The surface that the binder covered was a mixed one: several arginines and a lysine gave it positive charge, serines offered hydrogen-bonding groups, and a phenylalanine and some tryptophans stood out as greasy, aromatic patches. It belonged to an ASCH domain-containing protein from a viral metagenome, and the binder was a 74-residue, three-helix miniprotein. Structures and outcomes alike were computed, not measured: each effect came from comparing how a structure prediction model scored the interfaces, so whether any of these designs really binds is unknown.

Target sequence: MLIISFAWTTAALLAVDDGLDVKTCTRRSWNDDYARMFKAGTQVQGWDRSPRFKGQQVAVISLVQDAYLERTSWMPDKDYKAEGLLWMEKQGIMIRGQHPREFWEQWKAKDEIVYVVRFQVLKRLAPVGVYLPGERVI

Starting binder sequence: EEDFDELELIELLQEVVEELKFELGKGFDEITIEEFEKKLKEMLKEAGYDDDDEELIEKLKEMFEKQKAAYRRR

Predicted complex (target, then binder):
């Protein structure tokens, strides 16, 4: 029932590298009441765009822990990989027209308090190839 | 069913906010209601909606202000 859209990271969400999920966390500026619904073991729909923007569901994810607050300036270095940015860098995929490392550094510099969602991908409902650079099918 | 519609609106709100945060280089609390509304309208038009849905836009503006106020209380 719950939904998370991955508008700029859908390729990383769908990717598998050496048998492992590429993207295993995401960060959102949710209010506390909404974030409280994101608990360990909850299944969540992953979408390429919000339904009202005529997106489609591309994944089912399962939370591995409750969503929790963290300052973006405190993002651990390992989350560059867990957010899928390292994989995107290796593929030559830009995020919002920026190199993933530049995007990451600007994100840390904002120093906001956001909710961290850690998850595993249970089902992939679309092939990663649809979301790679060159052509995007919606 | 009612929860599904609300969840869709929350995700739409978050997608607009995320776009603006990184497009403008701003934190969430630095985004103005005017910037939010403009981007929302642009993204709805991009998605193929011809007319401004005033009821939808007003609802999302209300949700944006509520989320922004909650964020600032942190």

In the starting model, helix 1 of the binder did most of the work. Its E11 and E15 reached the target's S5, R49 and S50, its L12 lay against the target's R52 and F53, and its F22 sat among the target's R96, F103 and W107. From helix 2, the binder's M43, L44 and A47 closed over the target's F53. Near the end of the chain, the binder's R74 formed a salt bridge with the target's D32. This design was the first template, and each step was compared with the template of its time.

The first step made the mutation E15V, in the middle of helix 1. It was predicted to impair binding, and the template stayed as it was. E15 had hydrogen-bonded to the target's S5 and S50 and formed a salt bridge with R49; V15 kept only a contact with F53. The likely reason is that valine, being nonpolar, cannot answer the polar and charged groups there.

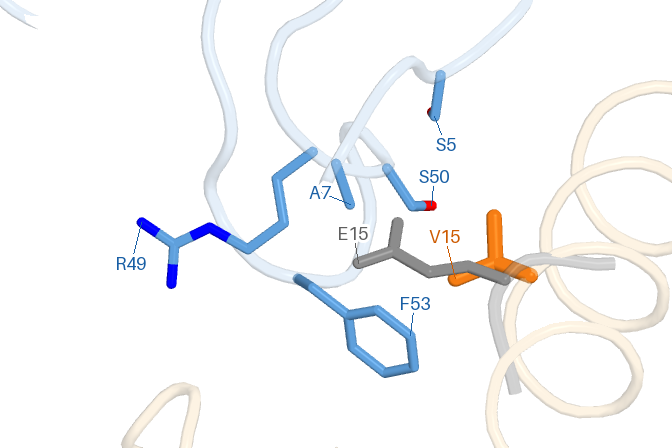
Close-up of E15V, with the old side chain in gray, the new one in orange and the target's S5, A7, R49, S50 and F53 in blue. Dashes in these pictures mark polar contacts in a single prediction; the text goes by what most predictions agree on, which may be fewer bonds.

The second step made E18D, which shortened an acidic side chain on helix 1. The predicted effect was neutral, and the template was kept. E18 had only brushed the target's S29 and R96, while D18 leaned on W8. Elsewhere, the binder's E8 gained a salt bridge with the target's R52, and its E15 lost the hydrogen bond to S5. Charge was conserved and little contact was at stake, which may be why so little changed.

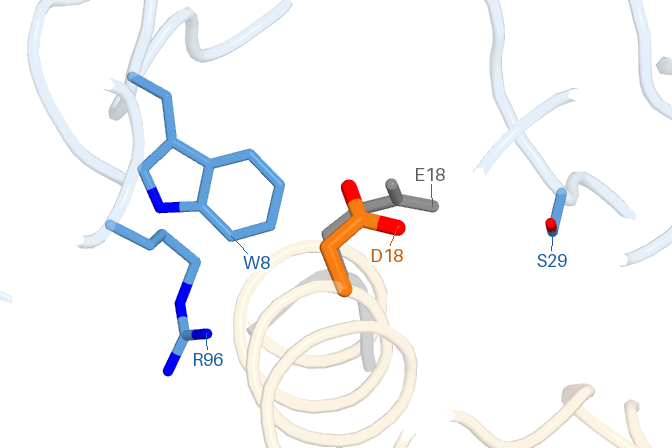
Close-up of E18D beside the target's W8, S29 and R96.

Next came F22R, near the end of helix 1. The modelled interface deteriorated, so the template did not change. F22 had rested against the target's R96, F103 and W107. R22 still touched R96 and F103 and hydrogen-bonded to the backbone of I95 and R96, but it lost W107. A plausible cause is that a positive charge replaced an aromatic ring right beside the target's own arginine, R96.

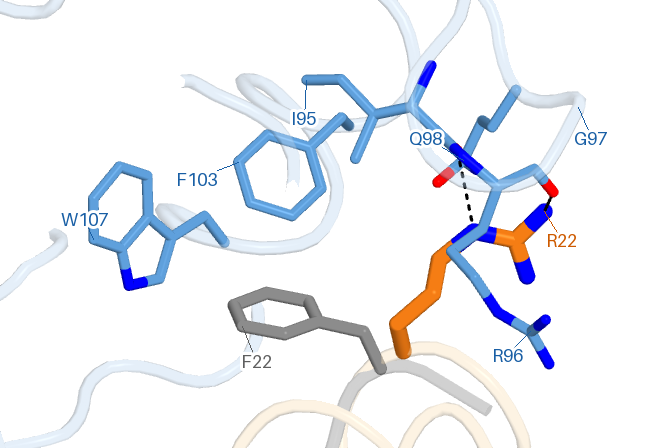
Close-up of F22R with the target's I95, R96, G97, Q98, F103 and W107.

The fourth step combined L12Y + G48D + R74F, spread over helix 1 and two loops. The combination was disfavored by the calculation and was not carried forward. Y12 touched the target's S50 and R52 but no longer F53. D48 gained a hydrogen bond from its backbone to K54. F74 met I113, but the salt bridge of R74 with D32 and its hydrogen bonds to the backbone of W30 and I113 were gone. Losing that charge pairing could have contributed, though the three mutations cannot be separated.

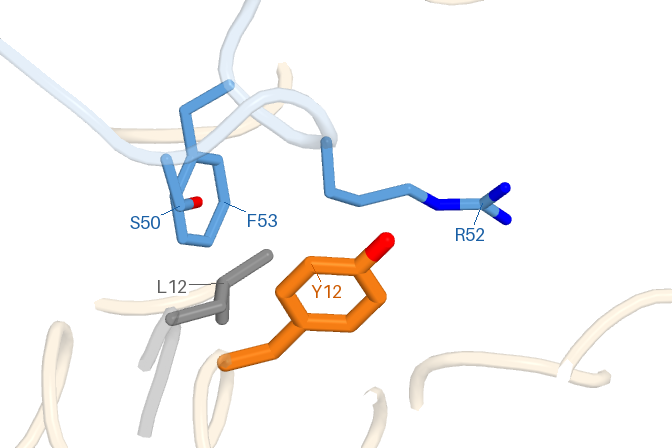
Close-up of L12Y with the target's S50, R52 and F53.

The fifth step made L44A on helix 2, trimming a side chain that lay against the target's F53. It was expected to leave affinity about the same, and the template stayed in place. A44 only grazed F53. Other binder residues, M43 and A47 among them, also covered that ring in the template, which may explain why the loss of bulk was tolerated.

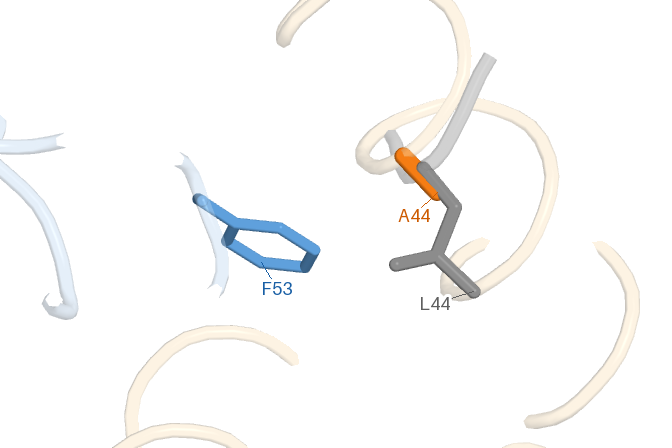
Close-up of L44A facing the target's F53.

The sixth step made L40I, also on helix 2. Its predicted effect was close to nil, and the template was retained. Neither L40 nor I40 held a lasting contact with the target, and the two side chains are similar in size and equally nonpolar, so a flat result is unsurprising.

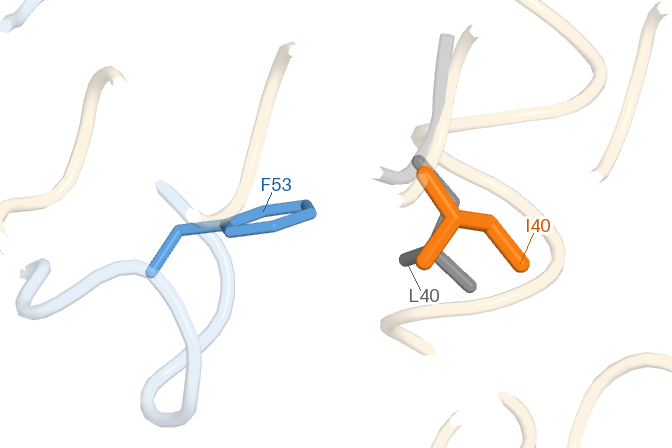
Close-up of L40I near the target's F53.

The seventh step returned to position 12 with L12E, putting a negative charge where a greasy side chain had been. The calculation saw no real difference, and the template held. E12 still lay against the target's R52 and F53 and added a salt bridge with R52. That new charge pairing may have offset the loss of a nonpolar side chain. The binder's E11 and A47 each lost a backbone hydrogen bond, while its E19 gained a salt bridge with R49.

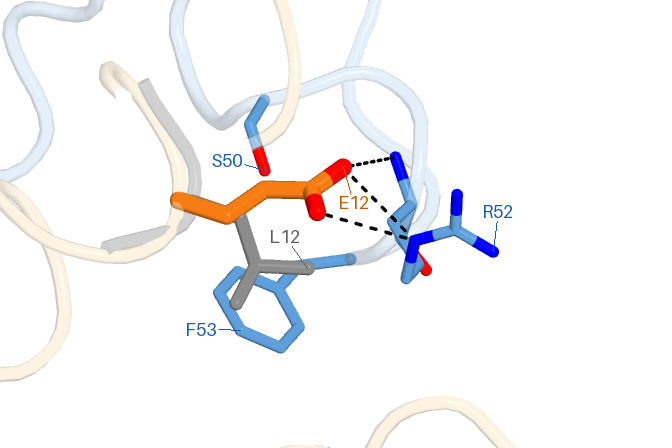
Close-up of L12E with the target's S50, R52 and F53.

The eighth step joined E15V + E19M + A47Q, removing two acids from helix 1 and enlarging a small residue on helix 2. The predicted effect was strongly negative, and the template was left alone. Here the model did not place the binder with any confidence, so there are no new contacts to interpret. In the template, E15 and E19 had both formed salt bridges with target arginines, R49 and R96, and A47 had touched F53. The result belongs to the trio and not to any one member.

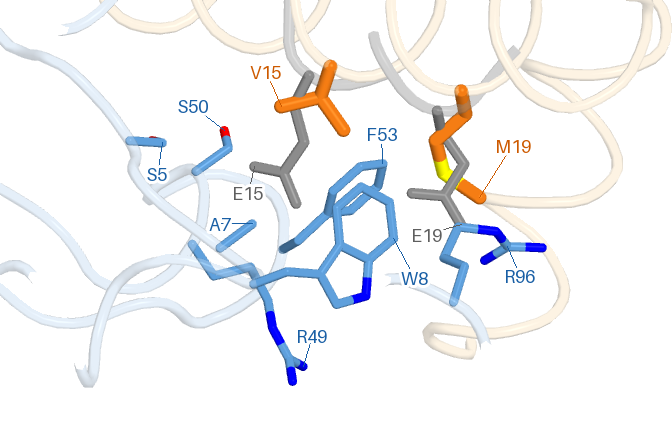
Close-up of E15V and E19M with the target's S5, A7, W8, R49, S50, F53 and R96.

The ninth step made G25N, in the loop after helix 1. It was predicted to improve binding, and N25 became part of the template. The listed contacts do not explain why: both G25 and N25 came only lightly near the target's K110. Asparagine does bring a polar side chain that glycine lacks, but no new partner was seen for it in this model.

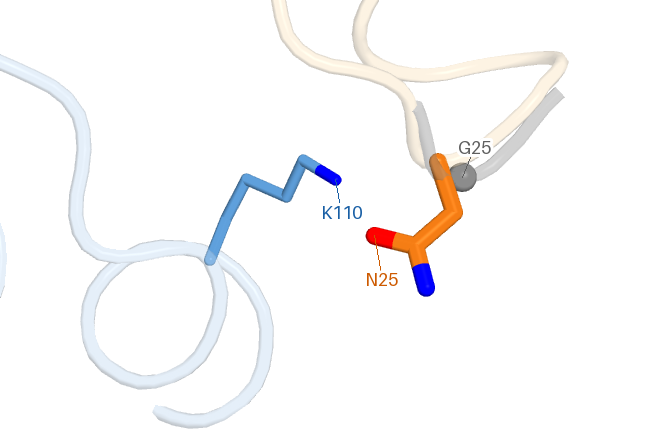
Close-up of G25N beside the target's K110.

On the updated template, the tenth step combined E11T + M43W + Y49D. The modelled interface neither improved nor deteriorated noticeably, and the template was unchanged. T11 kept contact with the target's I3 but lost I4 and the hydrogen bond to the backbone of S5. W43 reached R49 as well as F53. D49 exchanged a hydrogen bond to the backbone of R52 for a salt bridge with that residue. Gains and losses may have balanced, but the separate effects are hidden.

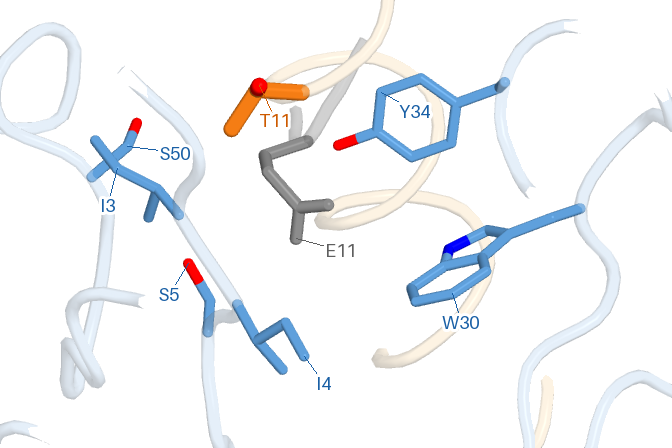
Close-up of E11T with the target's I3, I4, S5, W30, Y34 and S50.

The eleventh step made E15I. It was expected to reduce affinity greatly, and the template was kept. I15 still touched the target's S5, S50 and F53, but every hydrogen bond of E15 and its salt bridge with R49 had gone. As with valine earlier, a nonpolar side chain probably left the polar groups there without a partner. The binder's E19 and E46 also lost salt bridges with the target's R136.

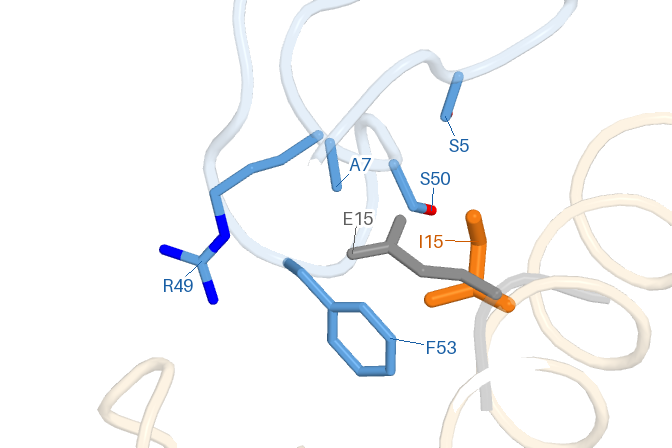
Close-up of E15I with the target's S5, A7, R49, S50 and F53.

The twelfth step made E11F, one turn earlier on helix 1. The calculation disfavored it heavily, so it was not carried forward. F11 touched the target's I3 but lost I4 and the hydrogen bond to the backbone of S5. T11 had lost the same contacts in a combination that scored about level, so those losses alone are a poor explanation. The bulk of the aromatic ring is a more likely culprit. The binder's E15 also lost its salt bridge with R49.

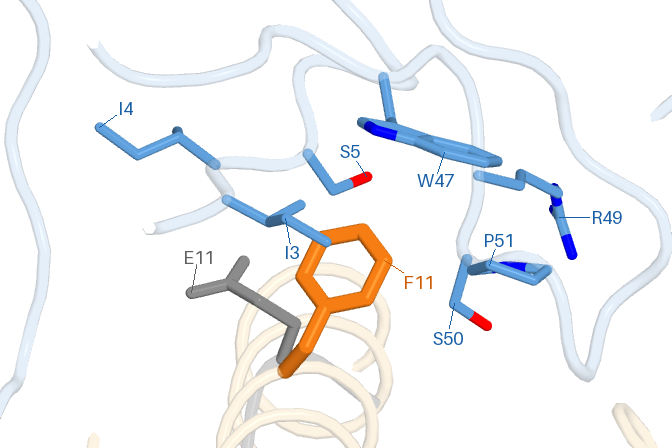
Close-up of E11F with the target's I3, I4, S5, W47, R49, S50 and P51.

The thirteenth step brought together L12M + E15D + F28L. The predicted effect was positive and large, and all three mutations entered the template. M12 held the same two neighbors as L12, the target's R52 and F53. D15 kept the hydrogen bonds to S5 and S50 but gave up the salt bridge with R49. L28 added contact with S29 while its backbone still hydrogen-bonded to E112. Nearby, the binder's E18 gained a salt bridge with R28. The shorter acid at 15 evidently still met its polar partners, but the gain cannot be assigned to any single mutation.

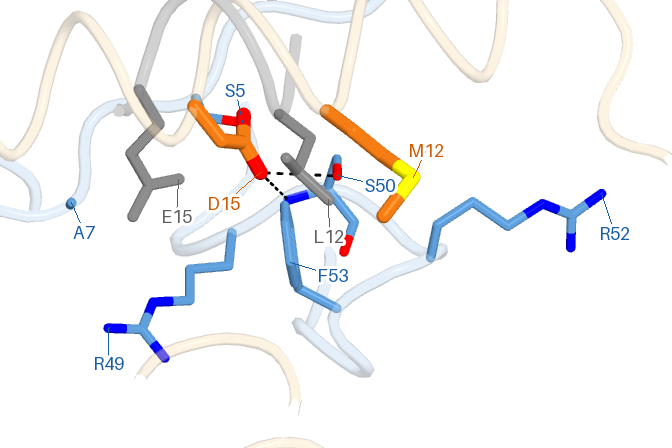
Close-up of E15D and L12M with the target's S5, A7, R49, S50, R52 and F53.

From this template, the fourteenth step made M12I + D15E + F22I. It was predicted to impair binding, and the template stood. I12 touched the same R52 and F53 as M12. E15 regained the salt bridge with the target's R49 and kept its hydrogen bonds. I22 still met W8 and F103 and gained R96, but lost T9 and I95. The binder's E18 lost its salt bridge with R28. The contacts do not single out a cause, though they show that recovering the R49 bridge was not enough to keep the score.

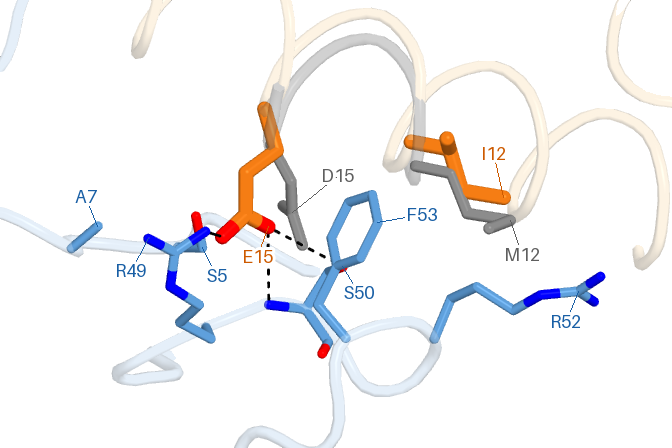
Close-up of D15E and M12I with the target's S5, A7, R49, S50, R52 and F53.

The fifteenth step combined E8Y + E18I + L24Q, all on helix 1. The modelled interface deteriorated, and the template was not altered. Y8 spread over the target's I3, P51 and R52 but lost the salt bridge E8 had made with R52. I18 stayed against R28 without the salt bridge of E18. Position 24 had no lasting contact before or after. Two acids facing arginines were lost at once, which may account for the drop, though neither was tested alone here.

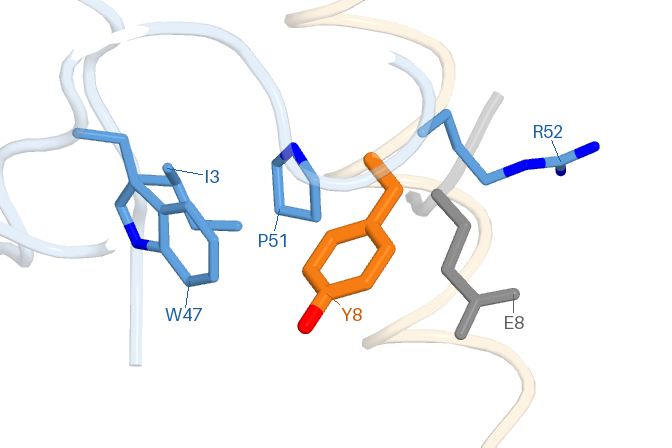
Close-up of E8Y with the target's I3, W47, P51 and R52.

The sixteenth step made M12F. Affinity was expected to fall sharply, and the template kept its methionine. F12 touched R52 and F53 on the target, just as M12 had, so its own contacts do not explain the result. Around it, the binder's E8 lost contact with R52, D15 with S50 and E18 with R28. The rigid ring may fit less easily than flexible methionine.

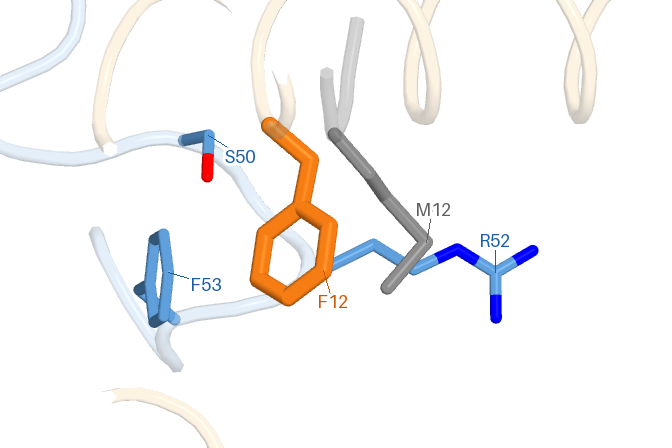
Close-up of M12F with the target's S50, R52 and F53.

The seventeenth step made F22V. The predicted effect was negligible, and the template remained. V22 kept the target's W8 and F103 but lost T9 and I95, while its backbone gained a hydrogen bond to R96. The binder's N25 also gained a hydrogen bond to R96, and its E18 lost the salt bridge with R28. Valine is smaller but still nonpolar, which may be why it was tolerated where arginine was not.

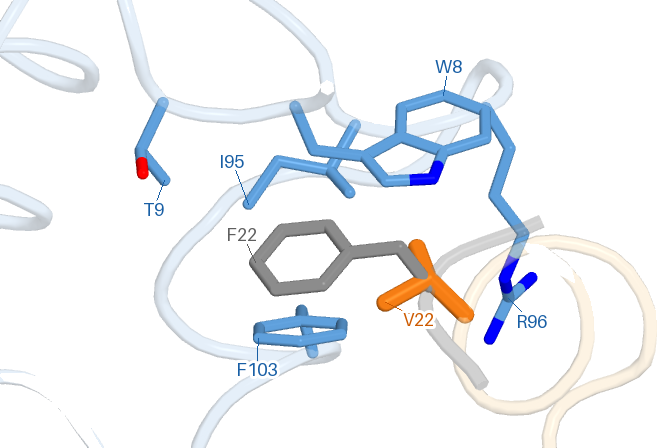
Close-up of F22V with the target's W8, T9, I95, R96 and F103.

The eighteenth step made E19K, reversing a charge on helix 1. It was disfavored by the calculation, and the template was not changed. E19 had touched the target's A7 and W8 and formed a salt bridge with R49; K19 held no lasting contact. A positive charge in place of a negative one near arginine is the probable reason. The binder's N25 also lost its hydrogen bond to K110.

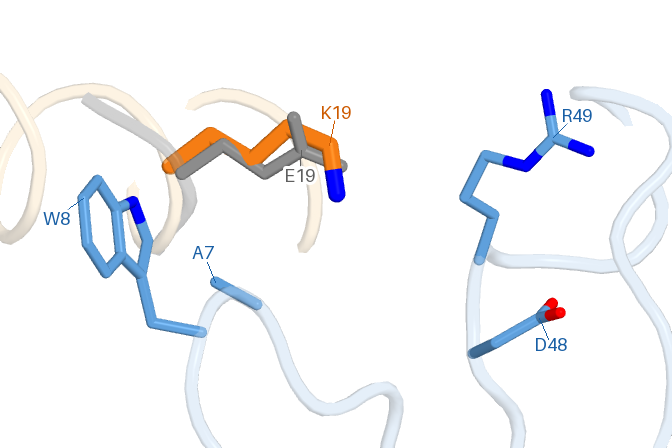
Close-up of E19K with the target's A7, W8, D48 and R49.

The best design was therefore the template set at the thirteenth step, which differs from the start by L12M + E15D + G25N + F28L and was predicted to be far better.

Final binder sequence: EEDFDELELIEMLQDVVEELKFELNKGLDEITIEEFEKKLKEMLKEAGYDDDDEELIEKLKEMFEKQKAAYRRR

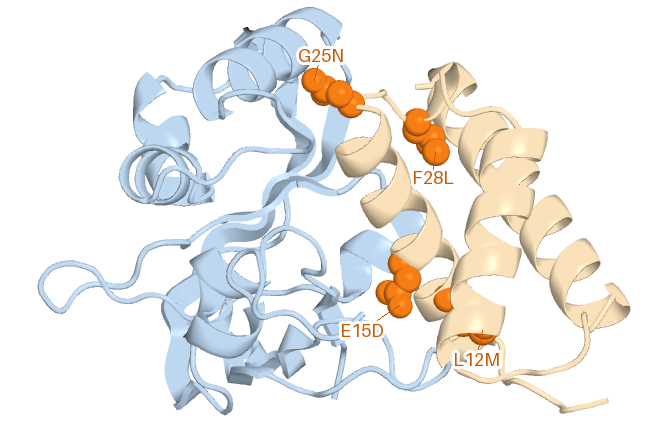
The whole final complex, with the target in pale blue, the binder in pale orange and the side chains that differ from the start as orange spheres.

What the predictions favored for this target was a first helix that presents acids to its arginines and serines, with nonpolar side chains between them. Position 15 carried the clearest lesson: it needs an acid that can hydrogen-bond to the target's S5 and S50, and valine and isoleucine both scored worse there. Aspartate sat in the best design, but its edge over glutamate was never isolated. Position 19 also favored an acid near the target's R49, with lysine disfavored. At position 18, aspartate did as well as glutamate, while isoleucine was tried only within a losing combination.

Position 12 lies over the target's R52 and F53. Methionine belonged to the best design and glutamate was tolerated in place of the original leucine, but phenylalanine was strongly disfavored; tyrosine and isoleucine appeared only in combinations that lost. Position 11 should avoid phenylalanine. Position 22, near the target's W8 and F103, favored a nonpolar side chain: valine held level and arginine did not, while isoleucine was seen only in a losing mixture.

Asparagine at position 25 was the one single mutation predicted to help, and in the final model it hydrogen-bonds to the target's Q98, Q106 and K110. Leucine at 28 came with the large gain, its own share unknown. Helix 2 was more forgiving, since small nonpolar changes at 40 and 44 made little difference around F53. The habits to avoid, on these predictions, are placing positive charge beside the target's arginines, trading a well-partnered acid for a greasy side chain, and assuming that a larger aromatic ring will improve a contact that already exists.